# Swap by swap: a minibinder against a DUF6036 protein

The target was a DUF6036 domain-containing protein from Actinomycetota.

Target sequence: MSREPGALDFYGLLRTLLEHDAEFVLIGGFALGFHGVPRGTKDVDIVPDPNPANMTRLWGALESLEASPVEHADRAFEGGNSAYDTRLGRLDLMPDVIGVESYEELRANAVKAELRELGRPIWIAGRDDLVTMKQEAGRPQDLIDVQALRMAEGLEE

Starting binder: MTKEQFLDFVEKYKEKKPEVVKVIVLEDEEEIDAYFYDKNGIRLSAFTLFDDGSLVAAFLGMMLDIFGPDDPSYANLLN

This is the structural model for those sequences.
């Protein structure tokens, strides 16, 4: 399998996290896609379970991915949020994303998705939490994503 | 890809998709986004040009994996 410059290996990243038994909730553009809102994205964004045992497993996965922290300051990455360039693409670790009160609450509202290629489920942020996160981010594209999420709501079962 | 090439691509893509009635293009310091909507306000597709020149189509692989190729949710995202 070849990797194109700038290409993200979404399934490879998720597979590595799952092989290390990391617990997390998927957010961001891929979560929007799950809820029927197309969005171009080249990052995997996750909110990890903050418990120390999980963070140890997550760091092990990042080492396996040869992760390098992204040094450029971005307001989205203030606090404990961080981004990594990995051999399989960009991974954003967002424990302090604005609009999420706690991992427990986010996980309780998350949707379990069965990914056939991985043979294991992942947890994807619920629509209401995505709306909240986008409203707090507040960029024009974020607010248009909120409108799109609301229009797509009637398609979910 | 350049901004000019991206905008040309967006116009040609719209021309090939009769169900698209509205296109919104948004630009900031890091990216240019194009969003394509039907008459009911449903977003059918999206493309992003990043500042490094990479063009990224909306991710559809996870939807196909979860819903299958015949599900209406997937069909809306493919076009």
């Amino acid at each position: 399998m070849s990797r194109e410059p700038g290409a993200l290996d979404f399934y490879g990243l998720l597979r590595t996290l799952l092989e290390h038994d990391a617990e997390f909730v998927l957010i961001g553009g891929f979560a929007l896609g799950f809820h029927g809102v197309p969005r171009g994205t080249k990052d995997v964004d996750i909110v990890p379970d903050p418990n120390p045992a999980n963070m140890t497993r997550l760091w092990g996965a990042l080492e396996s991915l040869e992760a390098s922290p992204v040094e450029h300051a971005d307001r989205a990455f203030e606090g404990g949020n961080s981004a990594y360039d990995t051999r399989l693409g960009r991974l954003d670790l967002m424990p302090d994303v604005i609009g999420v009160e706690s991992y427990e609450e986010l996980r309780a509202n998350a949707v379990k998705a069965e990914l056939r290629e991985l043979g294991r489920p992942i947890w994807i942020a619920g629509r209401d939490d995505l709306v909240t996160m986008k409203q707090e981010a507040g960029r024009p594209q974020d607010l248009i994503d909120v409108q799109a999420l609301r229009m797509a709501e009637g398609l979910e079962e | 890809m350049t901004k000019e090439q991206f905008l040309d691509f967006v116009e040609k893509y719209k021309e090939k998709k009769p169900e698209v009635v509205k296109v919104i293009v948004l630009e900031d310091e890091e990216e240019i986004d194009a969003y394509f909507y039907d008459k009911n306000g449903i977003r059918l597709s999206a493309f992003t040009l990043f500042d490094d020149g990479s063009l990224v189509a909306a991710f559809l692989g996870m939807m196909l994996d979860i819903f299958g190729p015949d599900d209406p949710s997937y069909a809306n995202l493919l076009n």

All structures and binding changes here were computed, not measured.

## Step 1: D28E and R43S

Binder D28 hydrogen-bonded to target Q141. Binder R43, in a loop, lay against target V37, P38 and A148, hydrogen-bonded to the P38 backbone and salt-bridged D145, despite the nearby positive charge of target R39. The swaps left a far weaker predicted binder and were dropped. No reliable pose emerged. Serine probably could not replace arginine's reach and charge, though either swap could have contributed.

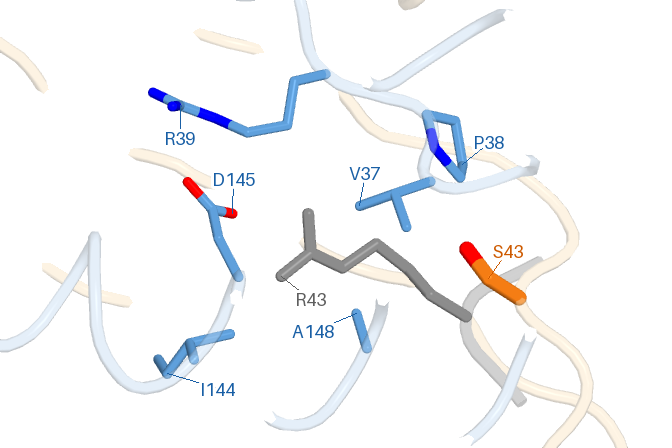
R43S near target P38, R39 and D145, with the old side chain gray, the new one orange and target residues blue. Here and below, any dashes link polar atoms that lie close in one sampled model; the text follows the consensus of the predictions, so the two can differ.

## Step 2: R43V and V56L

This step changed binder R43, the partner of target D145, and V56, which rested on target G40, T41 and K42 from strand 4. The prediction was a large regression from the parent sequence (the best design so far), which stayed. The variant could not be placed with confidence, perhaps because valine offers none of arginine's polar side-chain bonds.

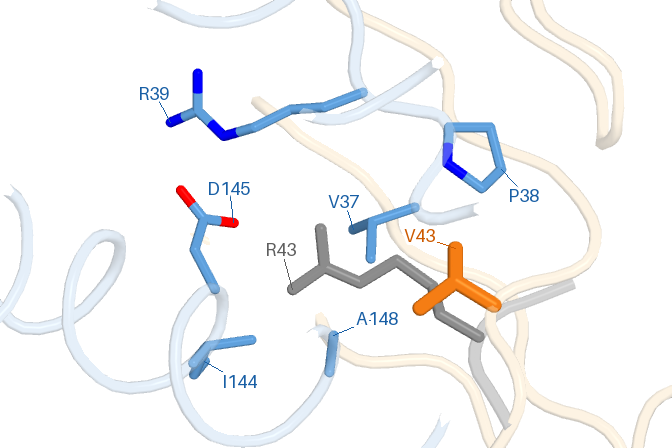
R43V beside target V37, P38 and D145.

## Step 3: R43F, S45F and V56S

Binder R43 bridged to target D145, S45 on strand 3 grazed target P38, and V56 covered target G40 to K42. With these swaps, the binder was predicted to bind far more loosely, and none was kept. With no dependable pose, the loss of charge could not be separated from the changes in bulk.

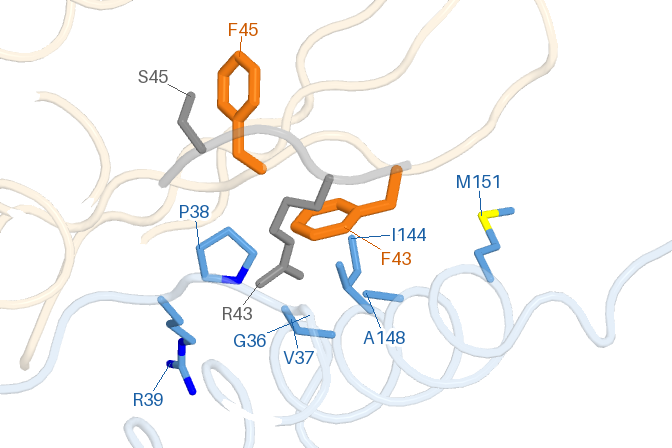
R43F and S45F near target V37, P38 and R39.

## Step 4: E30N

Binder loop residue E30 sat near target D74, another negative charge. Carrying E30N, the binder formed a modelled interaction that roughly matched that of the parent sequence, which was retained. N30 made no lasting target contact, so the repulsion it removed had probably cost little.

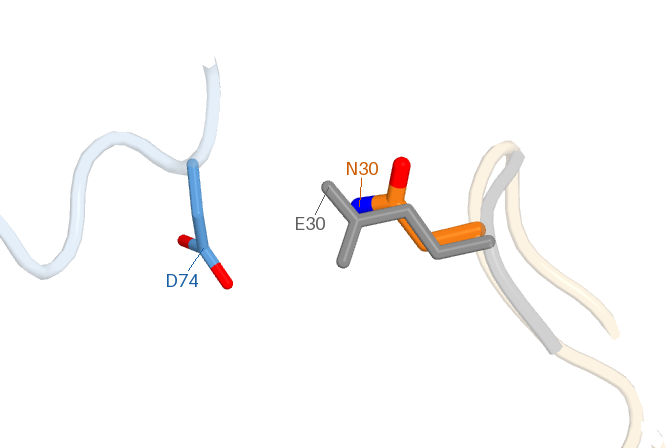
E30N with target D74.

## Step 5: D33N

Binder D33, on strand 2, only brushed target R39 and Q141. In predicted binding, D33N put the binder about on par with the parent sequence, and it was not adopted. N33 still brushed R39, and binder E30 no longer lay close to target D74. The charge at position 33 apparently mattered little in this pose.

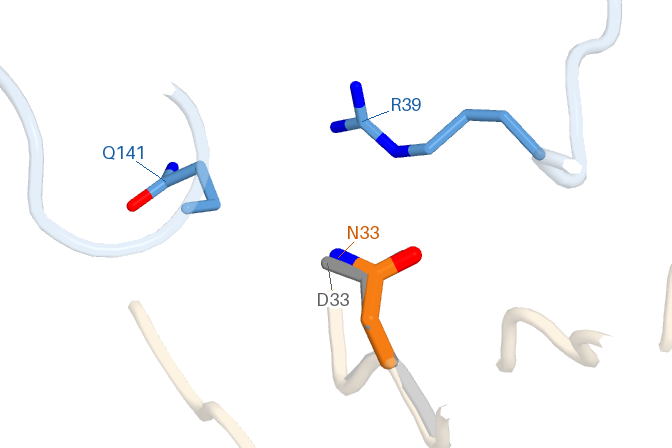
D33N beside target R39 and Q141.

## Step 6: Y35F

Binder Y35, on strand 2, hydrogen-bonded to target R39 and leaned on R39 and I144. Y35F left the predicted hold on the target tighter and entered the parent sequence. The ring kept both packing partners and added target Q141, while binder D28 gained a salt bridge to target R139. Losing the hydroxyl may have let the ring settle better, outweighing the lost hydrogen bond.

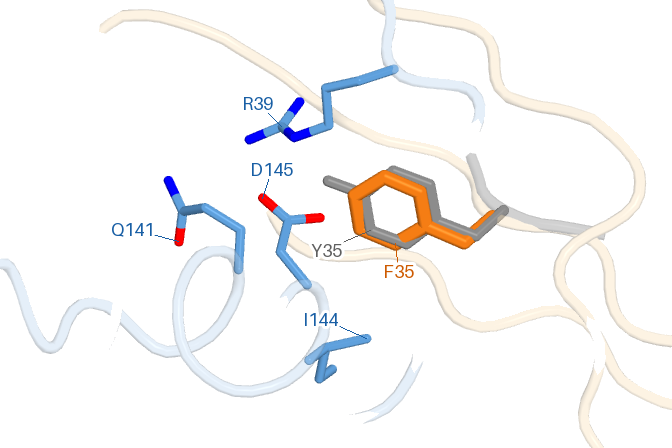
Y35F among target R39, Q141 and I144.

## Step 7: D52P and D65E

Binder loop residue D52 salt-bridged target K42, while D65 on strand 5 touched target L115 and hydrogen-bonded with Y11, R116 and E117. The swaps left a much weaker binder in the prediction and were discarded. No trustworthy pose remained. Proline removes the charge and restricts the backbone, and glutamate's extra length can misalign hydrogen bonds, so either was a plausible cause.

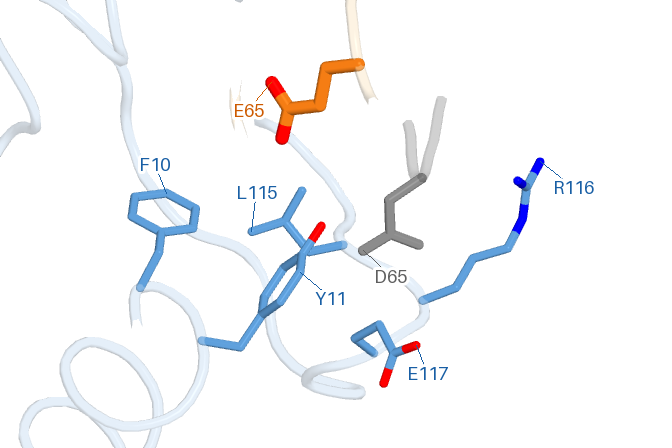
D65E, laid onto the parent's pose, near target Y11, R116 and E117.

## Step 8: R43W

Binder R43 still bonded to target D145 and the P38 backbone. R43W was a large computed regression from the parent sequence and was rejected. It gave no convincing pose, but this time position 43 had changed alone. A large side chain seemed insufficient there without arginine's charge and bonding geometry.

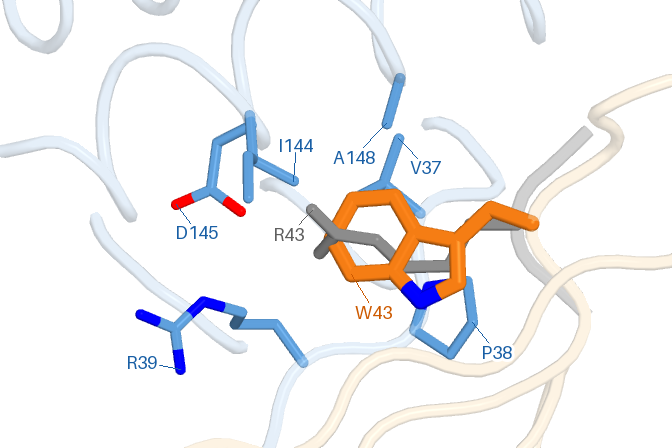
R43W near target P38, R39 and D145.

## Step 9: E30K and L64S

Binder E30 lay near target D74, and L64 on strand 5 grazed target R116. With both swaps, the binder was predicted to bind far more tightly and became the parent sequence.

The pose shifted. K30 just reached D74, while S64 brushed target F30, R39 and T41. Binder L60 gained target G36 and binder M63 gained target F10 and Y11, whereas binder F59 left target F10 and F30 and binder T48 stopped packing against target G40. Since the new side chains touched so lightly, the benefit may have come from the rearrangement, and neither swap could be credited alone.

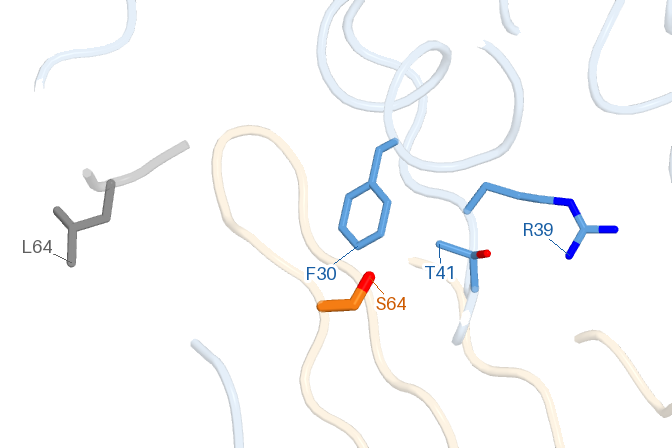
L64S near target F30, R39 and T41, with the old binder laid onto the new pose.

## Step 10: L60A and I66M

Binder L60 on strand 4 covered target G36 and P38, and I66 on strand 5 now met target L8 and K42. In expected binding, the swaps made the binder inferior to the parent sequence, which stood. A60 hardly reached P38, although M66 kept its partners and added target T41. Losing leucine's cover of the target loop may have outweighed the packing gained here and elsewhere.

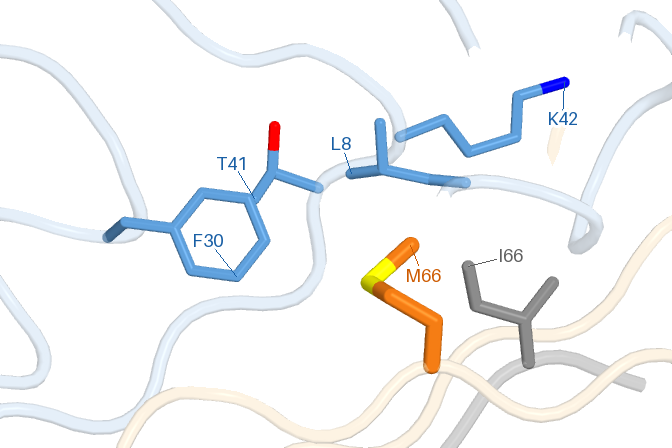
I66M near target L8, T41 and K42, with the old binder laid onto the new pose.

## Step 11: A58L and D71E

Binder A58 on strand 4 sat against target P38 and R39, while binder loop residue D71 had no stable partner. The swaps left the modelled hold looser and were dropped. L58 kept the same neighbours and E71 reached target F34, but the pose shifted, separating binder A46 from target P38 and binder M63 from target F10 and Y11. Leucine may have been too bulky for this close approach.

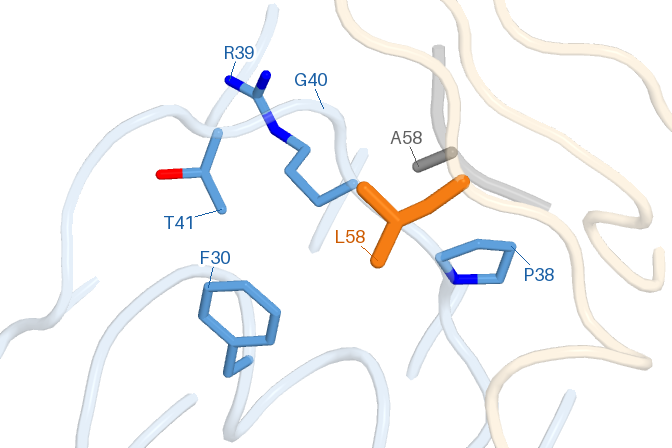
A58L beside target P38, R39 and G40.

## Step 12: K14F

Binder K14, in helix 1, made no consistent target contact. K14F left an about equally good predicted binder and was not kept. F14 also found no partner, presumably because it lay away from the interface.

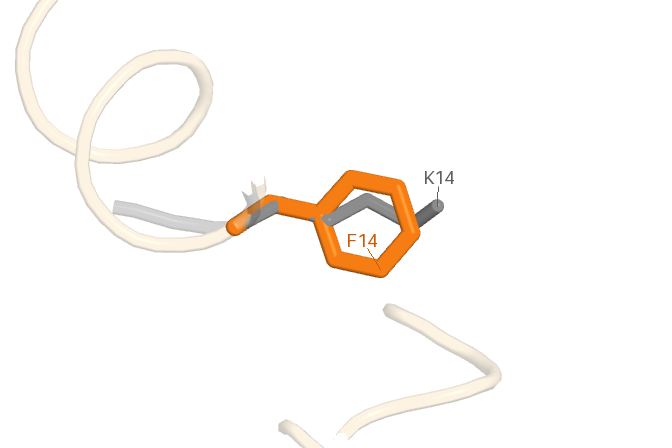
K14F, with no target residue close enough to draw.

## Step 13: V56A

Binder V56 lay against target G40, T41 and K42. V56A brought essentially no computed change from the parent sequence, so valine stayed. A56 lost K42, while binder A46 gained target R39 and binder T48 packed against target G40 and hydrogen-bonded to its backbone. These gains may have offset the loss.

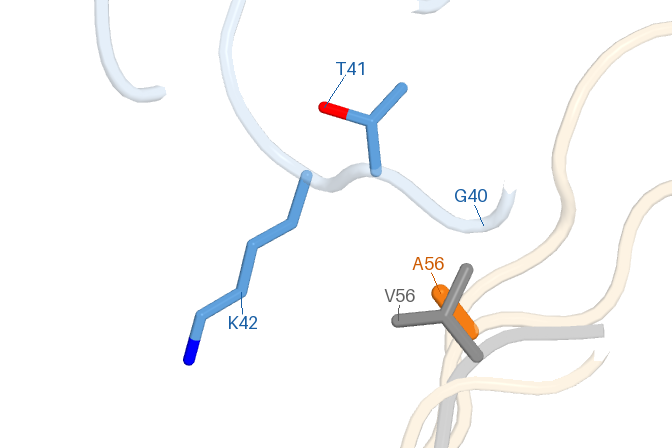
V56A beside target G40, T41 and K42.

## Step 14: L26V, F59Y and I66R

Binder L26 on strand 1 touched target P140, Q141 and I144, F59 on strand 4 grazed target P38, and I66 met target L8 and K42. With these swaps, the binder was predicted to bind more tightly, and all were carried forward.

V26 and Y59 kept the old contacts. R66 retained L8 and traded K42 packing for a hydrogen bond to the target T41 backbone. Nearby, binder F50 gained T41, and binder M62 replaced M63 against target F10. The new hydrogen bond was a plausible contributor, but no variant isolated it.

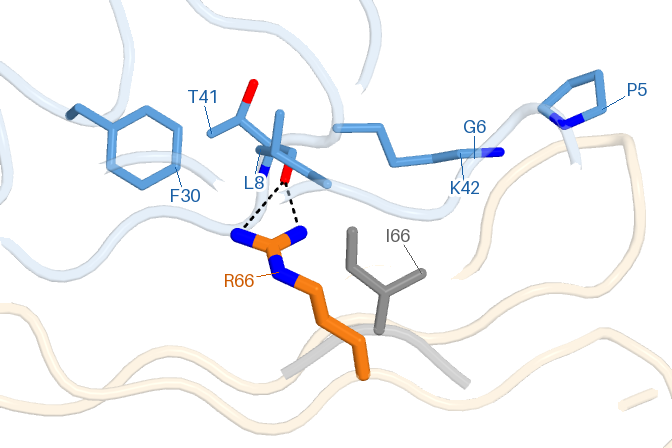
I66R among target L8, T41 and K42.

## Step 15: E31N, D33E and R43W

Binder E31 and D33, on strand 2, both now salt-bridged target R39, and binder R43 paired with target D145. Carrying these swaps, the binder formed a far weaker predicted interaction than the parent sequence, which remained. The pose was uncertain. R43W had been damaging alone and could explain the result, although disturbing the acids around R39 may have added to it.

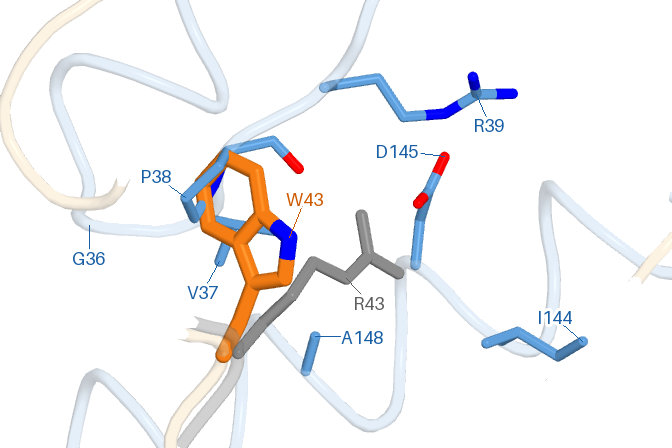
R43W, laid onto the parent's pose, near target P38, R39 and D145.

## Step 16: V56L

Binder V56 now rested only on target G40. In modelled binding, V56L made the binder inferior to the parent sequence and was rejected. L56 added target K42 and binder M63 gained aromatic neighbours, but binder A46, T48 and F50 lost their packing against target P38, G40 and T41, respectively. The longer side chain probably propped strand 3 away from the target loop.

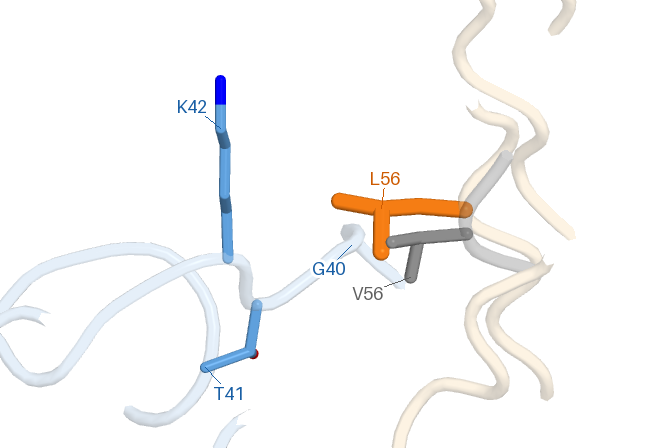
V56L beside target G40, T41 and K42.

## Step 17: S45T

Binder S45 lightly touched target P38. S45T left the predicted hold about as it was, and serine stayed. T45 made the same glancing contact, so its extra methyl group apparently found little to do.

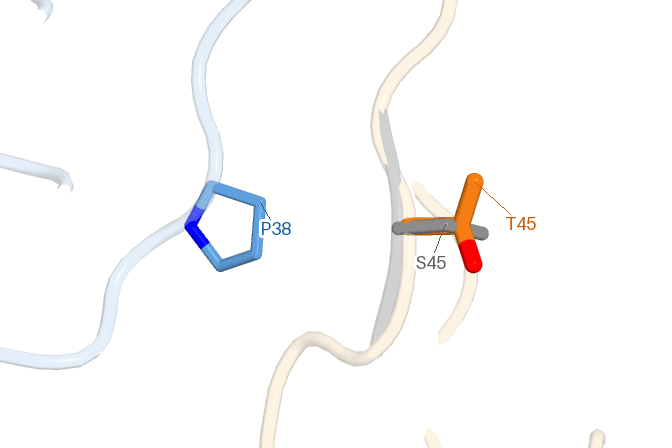
S45T beside target P38.

## What this target wants from a binder

The best design came from step 14. It carried L26V, E30K, Y35F, F59Y, L64S and I66R, had a confidently modelled interface, and was predicted to bind far better than the start.

Final binder: MTKEQFLDFVEKYKEKKPEVVKVIVVEDEKEIDAFFYDKNGIRLSAFTLFDDGSLVAAYLGMMSDRFGPDDPSYANLLN

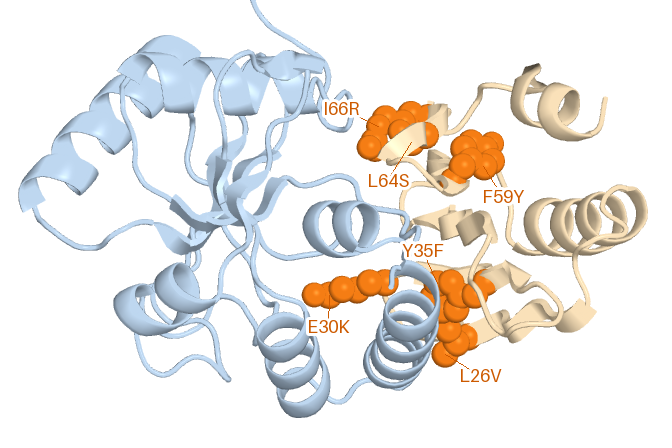
The final complex, with the target pale blue, the binder pale orange and side chains changed from the start as orange spheres.

The predictions favored a binder sheet lying close along the target loop from G36 to K42. The clearest preference was for arginine at binder position 43, bonding to target D145 and the P38 backbone. Binder acids E31 and D33 met target R39, while binder D28 and D52 met target R139 and K42, though none was individually shown to be essential.

Against the target helix around I144, the favored design used nonpolar binder residues I24, V26 and F35, with phenylalanine preferred to tyrosine. Along the loop it used small side chains at binder positions 56 and 58 and leucine at 60, while binder M62 lay against target F10, F30 and F34. Binder K30 with S64, and V26 with Y59 and R66, were supported only as groups.

The predictions argued against replacing binder R43 or enlarging V56 to leucine. Less certainly, because those swaps came in pairs, they also disfavored enlarging A58, trimming L60 and putting proline at 52.